The surface this binder covers on TsaE, a tRNA threonylcarbamoyladenosine biosynthesis protein from Capnocytophaga, is made of a beta strand, the loops near it and a helical stretch with both acidic and aromatic side chains. An 84-residue minibinder lies across it, using strands, loops and a helix of its own. All structures and binding effects described here are computed, and none has been tested at the bench.

The target sequence: MQYTLSQIDSIAETLVREELPHSHKVLLFQGAMGAGKTTLIKALCEQLGVGDRVSSPTFSLVNEYQSPSGTIYHFDLYRIEQQQEALDFGIEEYWDSGAWCFVEWAERIPSLLPASYTEVLITALDEHTRRLTIVQHNE

The starting binder: RRRRIILLGRYRGRAVFIDIDRDDDRLSHRIRIGSELSPEGDRFNADDEDDFMDLIFERLLRELDDDDLDDIRDILEDVRRELQ

The predicted pose of the binder on its target:
Amino acid sequence: MQYTLSQIDSIAETLVREELPHSHKVLLFQGAMGAGKTTLIKALCEQLGVGDRVSSPTFSLVNEYQSPSGTIYHFDLYRIEQQQEALDFGIEEYWDSGAWCFVEWAERIPSLLPASYTEVLITALDEHTRRLTIVQHNE
Amino acid sequence: RRRRIILLGRYRGRAVFIDIDRDDDRLSHRIRIGSELSPEGDRFNADDEDDFMDLIFERLLRELDDDDLDDIRDILEDVRRELQ
Repeated sequence: MQYTLSQIDSIAETLVREELPHSHKVLLFQGAMGAGKTTLIKALCEQLGVGDRVSSPTFSLVNEYQSPSGTIYHFDLYRIEQQQEALDFGIEEYWDSGAWCFVEWAERIPSLLPASYTEVLITALDEHTRRLTIVQHNE
Repeated sequence: RRRRIILLGRYRGRAVFIDIDRDDDRLSHRIRIGSELSPEGDRFNADDEDDFMDLIFERLLRELDDDDLDDIRDILEDVRRELQ
């Protein structure tokens, strides 16, 4: 599906209504820097009913939010340089928590990913337009 | 209402995890020192304690707010203590 960045709230609403009920709880957001991964994740959190301010996680490794449907974890692994760092903070325990796990930069930890996950690929078509592709990875 | 934030810093080649947990108006934290990292790969490593503390302070201000300044000071004191 295609969308402009100005349509981010409407696409997030559609994803929450139509895709998330059929997805794995761990979602890997794939795309180049500046593709809009963080912007989409923030919109998803807002559509899921997060009442707190959803901030950019540029400096944080994990942000936890509460929603009516349960806990949401937002991971930004950009600053991970070795997978041992993710092991040190116990990332694998999050996969089994039952919470939504929205993960940016999962390619930093290829050996630590869960057996099943949903991949959300964001491709920039131009400065304002994105293409979204969703792939289910079943064990 | 619960919120948790984990910040990653690097001081002299070691990961420093600042684990912040907010439950309603109560904020608690824990500082964890990770495994020794390869010295070749860390572009965000600080070697000077004051530089590291300034970086952590700026990150805490971005994730928390002005109402949390007393908590931020407590976190920074504990980071310094753990770095000793």

Each candidate makes one or two swaps in the binder and is compared with the parent sequence, meaning the best design up to that point.

The first candidate carries S38T, and its predicted affinity holds about steady. The binder's loop residue S38 only grazes the target's Q82, while T38 hydrogen bonds to it through its backbone. Elsewhere, the binder's R10 gains a salt bridge to target E81, but hydrogen bonds to target S55 and E81 disappear. The gains and losses may simply cancel, and the parent keeps its serine.

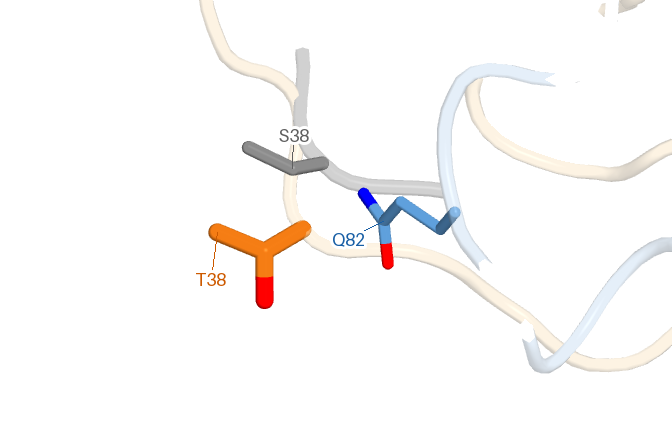
S38T beside target Q82, with the old side chain in gray, the new one in orange and the target in blue. Here and below, any dashes link polar atoms that lie close in one sampled model; the description keeps to bonds found in a majority of the models.

Next comes F17H, a variant predicted to bind less strongly than the parent. F17, on the binder's second strand, rests against the target's L61, E85, D88 and F89. With histidine there, the model cannot place the binder reliably. A smaller, more polar ring is probably a poor partner for the leucine and phenylalanine in that patch, so F17 stays.

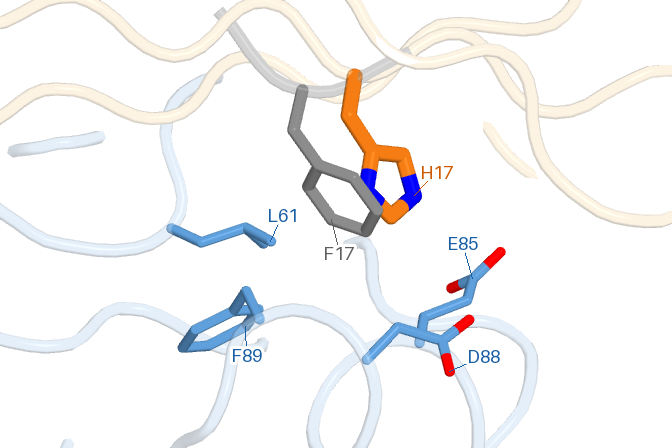
F17H with target L61, E85, D88 and F89.

R1E and G34S together probably leave the binder holding the target less tightly. Both positions are in loops: R1 forms a salt bridge with the target's D52, and G34 just brushes the target's D88. The variant has no dependable bound structure. Putting an acid beside an aspartate could be the trouble, as could losing glycine's flexibility, but the two cannot be separated and neither swap is kept.

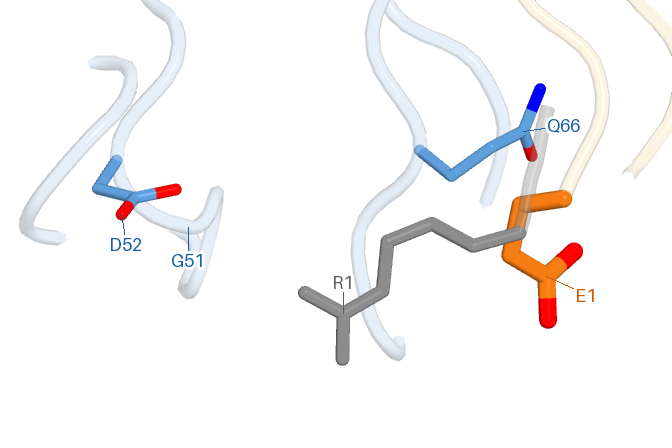
R1E, one of the two swaps, with target G51, D52 and Q66.

With F44E, predicted affinity rises sharply. The binder's loop residue F44 leans against the target's R79, whereas E44 forms a salt bridge with it. An opposite charge appears to suit this arginine better than an aromatic ring does. The binder's S35 also settles against target Q84, while its R1 loses the salt bridge to target D52. This candidate becomes the parent sequence.

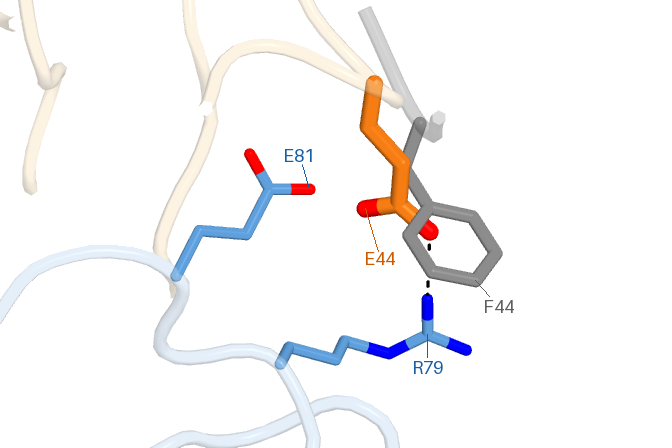
F44E with target R79 and E81.

The E63R variant is expected to bind more weakly than this parent. From the binder's first helix, E63 hydrogen bonds to the backbone of the target's F59 and S60. R63 reaches instead for the target's S56 backbone and N63. A carboxylate can accept hydrogen bonds from backbone NH groups and an arginine side chain cannot, which may be why the new bonds are a poor exchange. The glutamate remains.

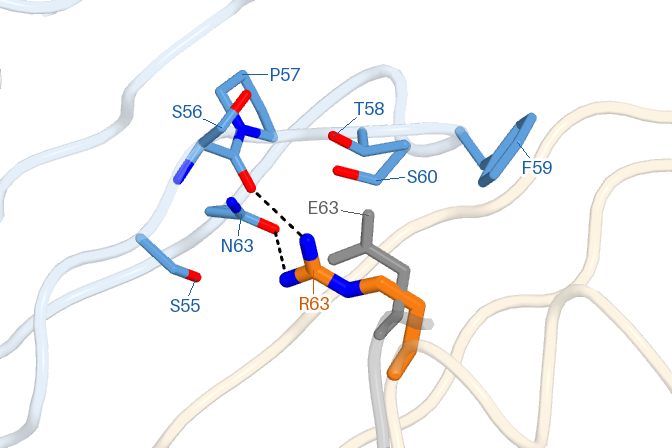
E63R with target residues S55 through S60 and N63.

F17N probably leaves the binder gripping the target far less tightly. The ring that lay against the target's L61 and F89 gives way to a small polar amide, and the model again finds no trustworthy placement. Taken with the histidine result, this suggests that binder position 17 needs hydrophobic bulk. The swap is dropped.

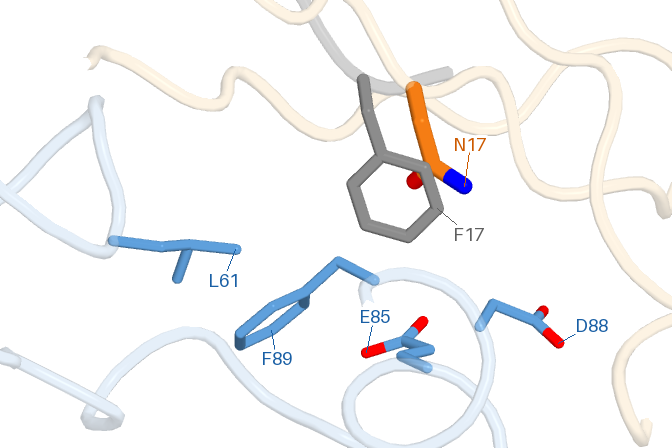
F17N with target L61, E85, D88 and F89.

The binder next takes D42N, and its predicted affinity rises. Neither residue does much directly from this loop: D42 skims the target's E81, and N42 skims E81 and Q82. Removing a negative charge near the target's E81, while keeping nearly the same shape, plausibly eases repulsion. The binder's E44 also gains a backbone hydrogen bond to that glutamate, and its L7 meets target F59. D42N joins F44E in the parent.

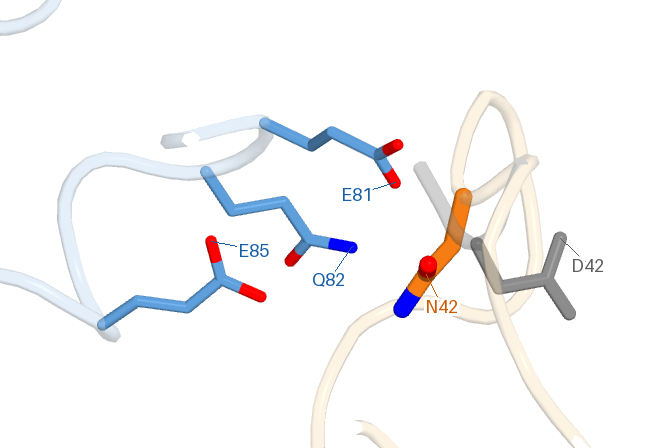
D42N with target E81, Q82 and E85.

A variant combining I6Y and E44Y is predicted to bind far less strongly. I6, on the binder's first strand, pairs backbone to backbone with the target's L61 and V62 and nestles against V62. The binder's E44 supplies the salt bridge to target R79. With both tyrosines present, no reliable complex emerges. Crowding at the strand pairing and loss of the salt bridge are both plausible causes, and both swaps are discarded.

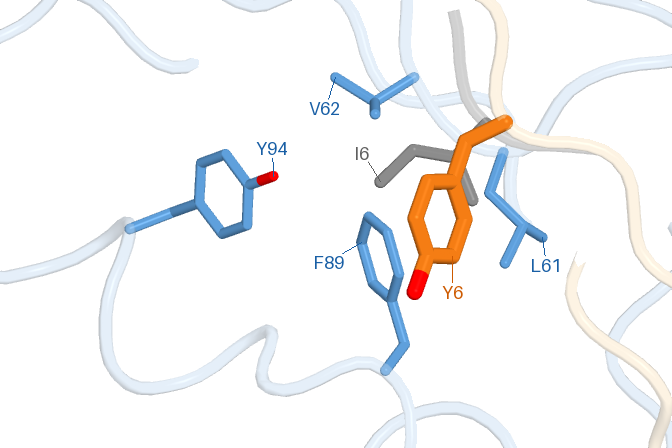
I6Y, one of the two swaps, with target L61, V62, F89 and Y94.

I5Q and R32I together probably leave the binder holding the target more tightly. The binder's I5 makes only glancing contact with the target's S60, V62 and N63. Q5 takes over the backbone pairing with target L61 and V62 and lies against V62, F89 and Y94. It also hydrogen bonds to the target's Y94 and F89 backbone, so glutamine seems to offer both a useful length and a polar tip.

In effect, the binder's first strand slides by one residue, with R3 replacing R4 as the backbone partner of target E64 and R2 forming a salt bridge to target D52. On the binder's third strand, position 32 stays at the fringe near target D88. The visible changes center on Q5, but neither swap is tried alone, so the credit belongs to the pair. Both enter the parent.

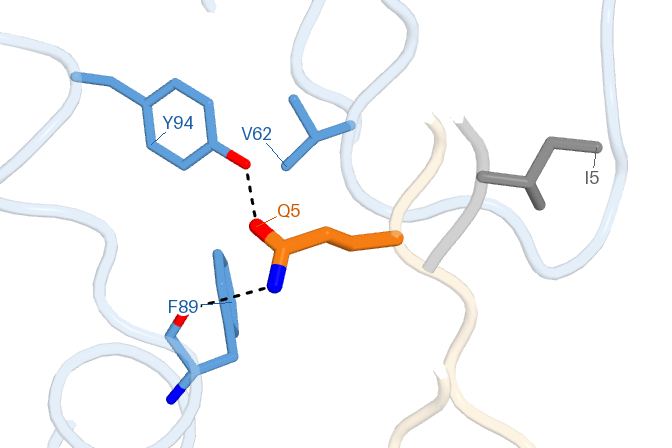
I5Q with target V62, F89 and Y94, with the old binder superimposed on the new pose.

With R10A, predicted affinity falls. R10, on the binder's first strand, forms salt bridges with the target's E81 and E85 and hydrogen bonds to the backbone of its R79. Alanine makes no lasting contact. The binder's R43 steps in at target R79 and E85, but apparently does not make up the loss, and the parent keeps R10.

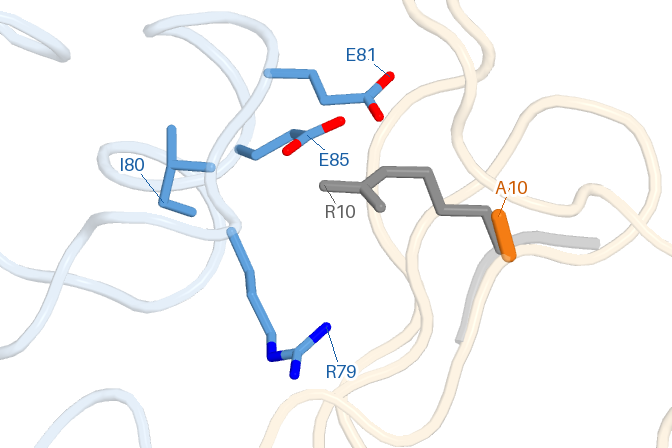
R10A with target R79, I80, E81 and E85.

The variant with R4L and A15K is expected to bind far more weakly. On the binder's first strand, L4 cannot make R4's hydrogen bonds to the target's S60 and N63. On the second strand, A15 sits against target E85, while K15 forms salt bridges with target E81 and E85 and bonds to the R79 backbone. That looks attractive, but the binder's R10 loses its own bond to that backbone, so the lysine may be competing for an occupied site. Either swap could be responsible, and neither is kept.

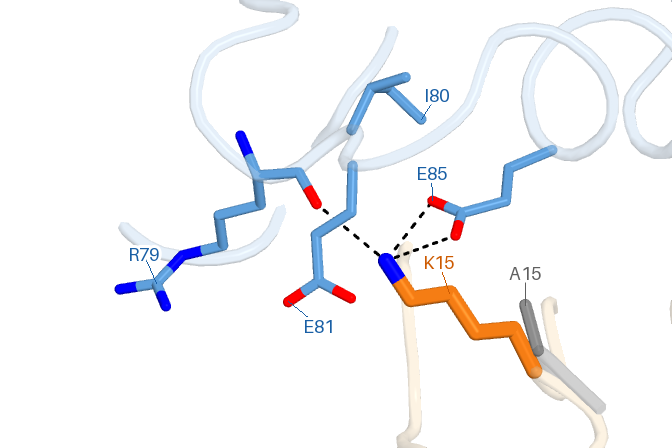
A15K, one of the two swaps, with target R79, I80, E81 and E85.

E40N probably leaves the binder holding on about as tightly as before. The binder's loop residue E40 is only just within reach of the target's Q82, and N40 has no persistent contact. This position seems too peripheral for the lost charge to matter, and the parent is unchanged.

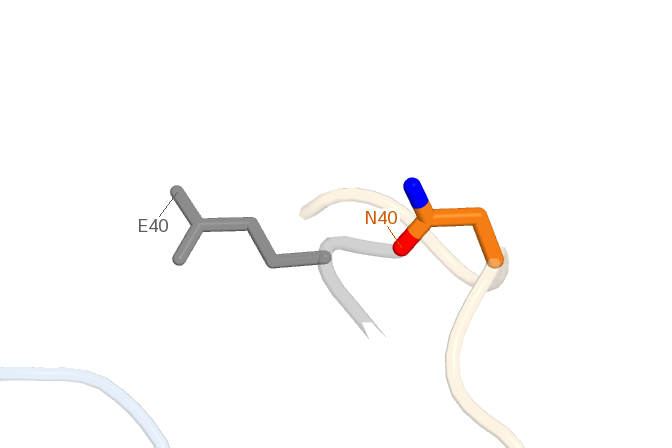
E40N, with the old binder superimposed on the new pose and no target residue near enough to draw.

When the binder is given A15N, its predicted affinity falls steeply. Asparagine keeps alanine's contact with the target's E85 and adds a hydrogen bond to it, while the binder's L37 loses touch with target Q84. Those contacts do not account for so large a drop, though the bigger side chain may be straining a close fit. Alanine stays.

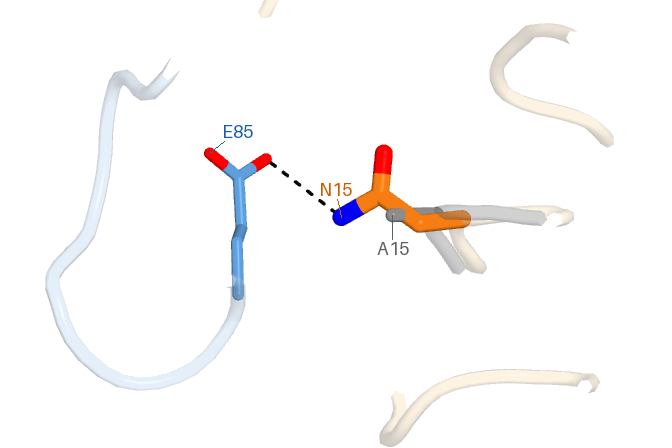
A15N with target E85.

The A15R variant is predicted to bind far less strongly than the parent. R15 still lies against the target's E85 and adds a salt bridge to its D88, while the binder's R2 loses the bridge to target D52. Every larger residue tried at position 15, charged or neutral, has come with new polar contacts and a much poorer prediction. Limited room is a reasonable inference, and this swap is also set aside.

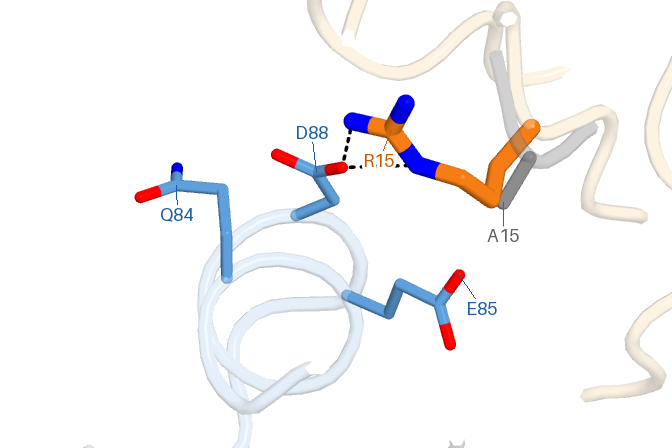
A15R with target Q84, E85 and D88.

I6K probably leaves the binder attached less tightly. Since the strand shifted, the binder's I6 has rested against the target's F59 and S60. K6 still touches F59 and hydrogen bonds to S60, but the binder's R4 loses its bond to target S60, and its E63 loses one to the target's F59 backbone. A flexible, charged side chain seems to unsettle this neighborhood, so isoleucine is retained.

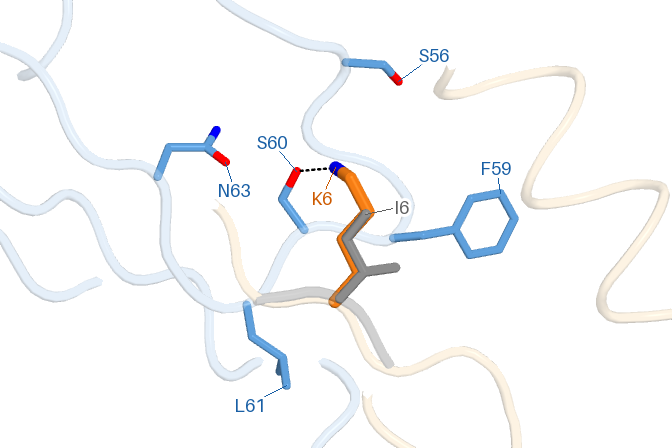
I6K with target S56, F59, S60, L61 and N63.

With R4M and R10K, predicted affinity falls. The binder's M4 gives up the hydrogen bonds to target S60 and N63. K10 preserves the salt bridges to target E81 and E85 but loses the bond to the R79 backbone, perhaps because lysine lacks arginine's broad, branched tip. The binder's R2 also lets go of target D52. The loss cannot be assigned to one swap, and neither is carried forward.

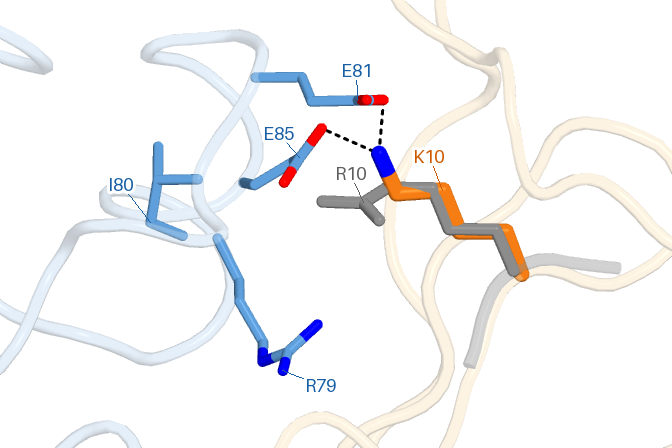
R10K, one of the two swaps, with target R79, I80, E81 and E85.

The best design overall carries I5Q, R32I, D42N and F44E. It is predicted to bind far more strongly than the starting binder, and its interface is modeled with confidence.

Its sequence: RRRRQILLGRYRGRAVFIDIDRDDDRLSHRIIIGSELSPEGNRENADDEDDFMDLIFERLLRELDDDDLDDIRDILEDVRRELQ

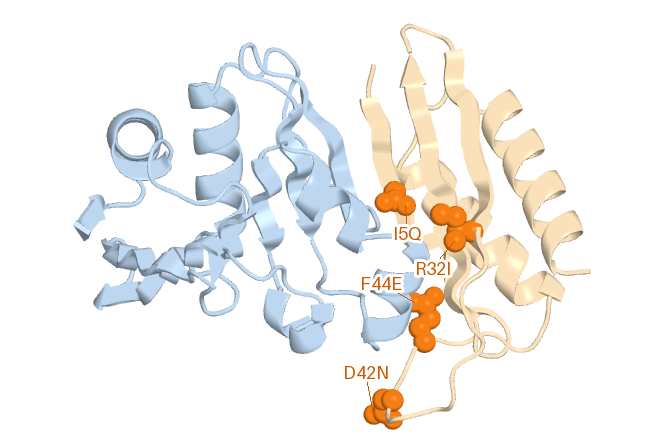
The final complex, with the target in pale blue, the binder in pale orange and the side chains that differ from the start as orange spheres.

The predictions favor a binder whose first strand pairs with the target's backbone from F59 to E64. In the best design, binder Q5 reaches target F89 and Y94, nonpolar I6 lies against target F59, and R2 and R4 make polar contacts with target D52, S60 and N63, although the support for Q5 and R4 comes from paired swaps. Binder position 17 favors a large hydrophobic ring against target L61 and F89, and position 63 favors glutamate over arginine beside the backbone of target F59.

Around the target's acidic E81 and E85, the predictions favor arginine at binder position 10, a small alanine at 15 and a neutral amide at 42. Glutamate is preferred to phenylalanine at binder position 44, near target R79, though its salt bridge is no longer evident in the final model. Binder positions 38 and 40 tolerate the modest changes tried. The swaps to avoid are polar replacements at 17, lysine at 6, stripping the side chain from 10 and added bulk at 15, even when that bulk brings a new hydrogen bond or salt bridge.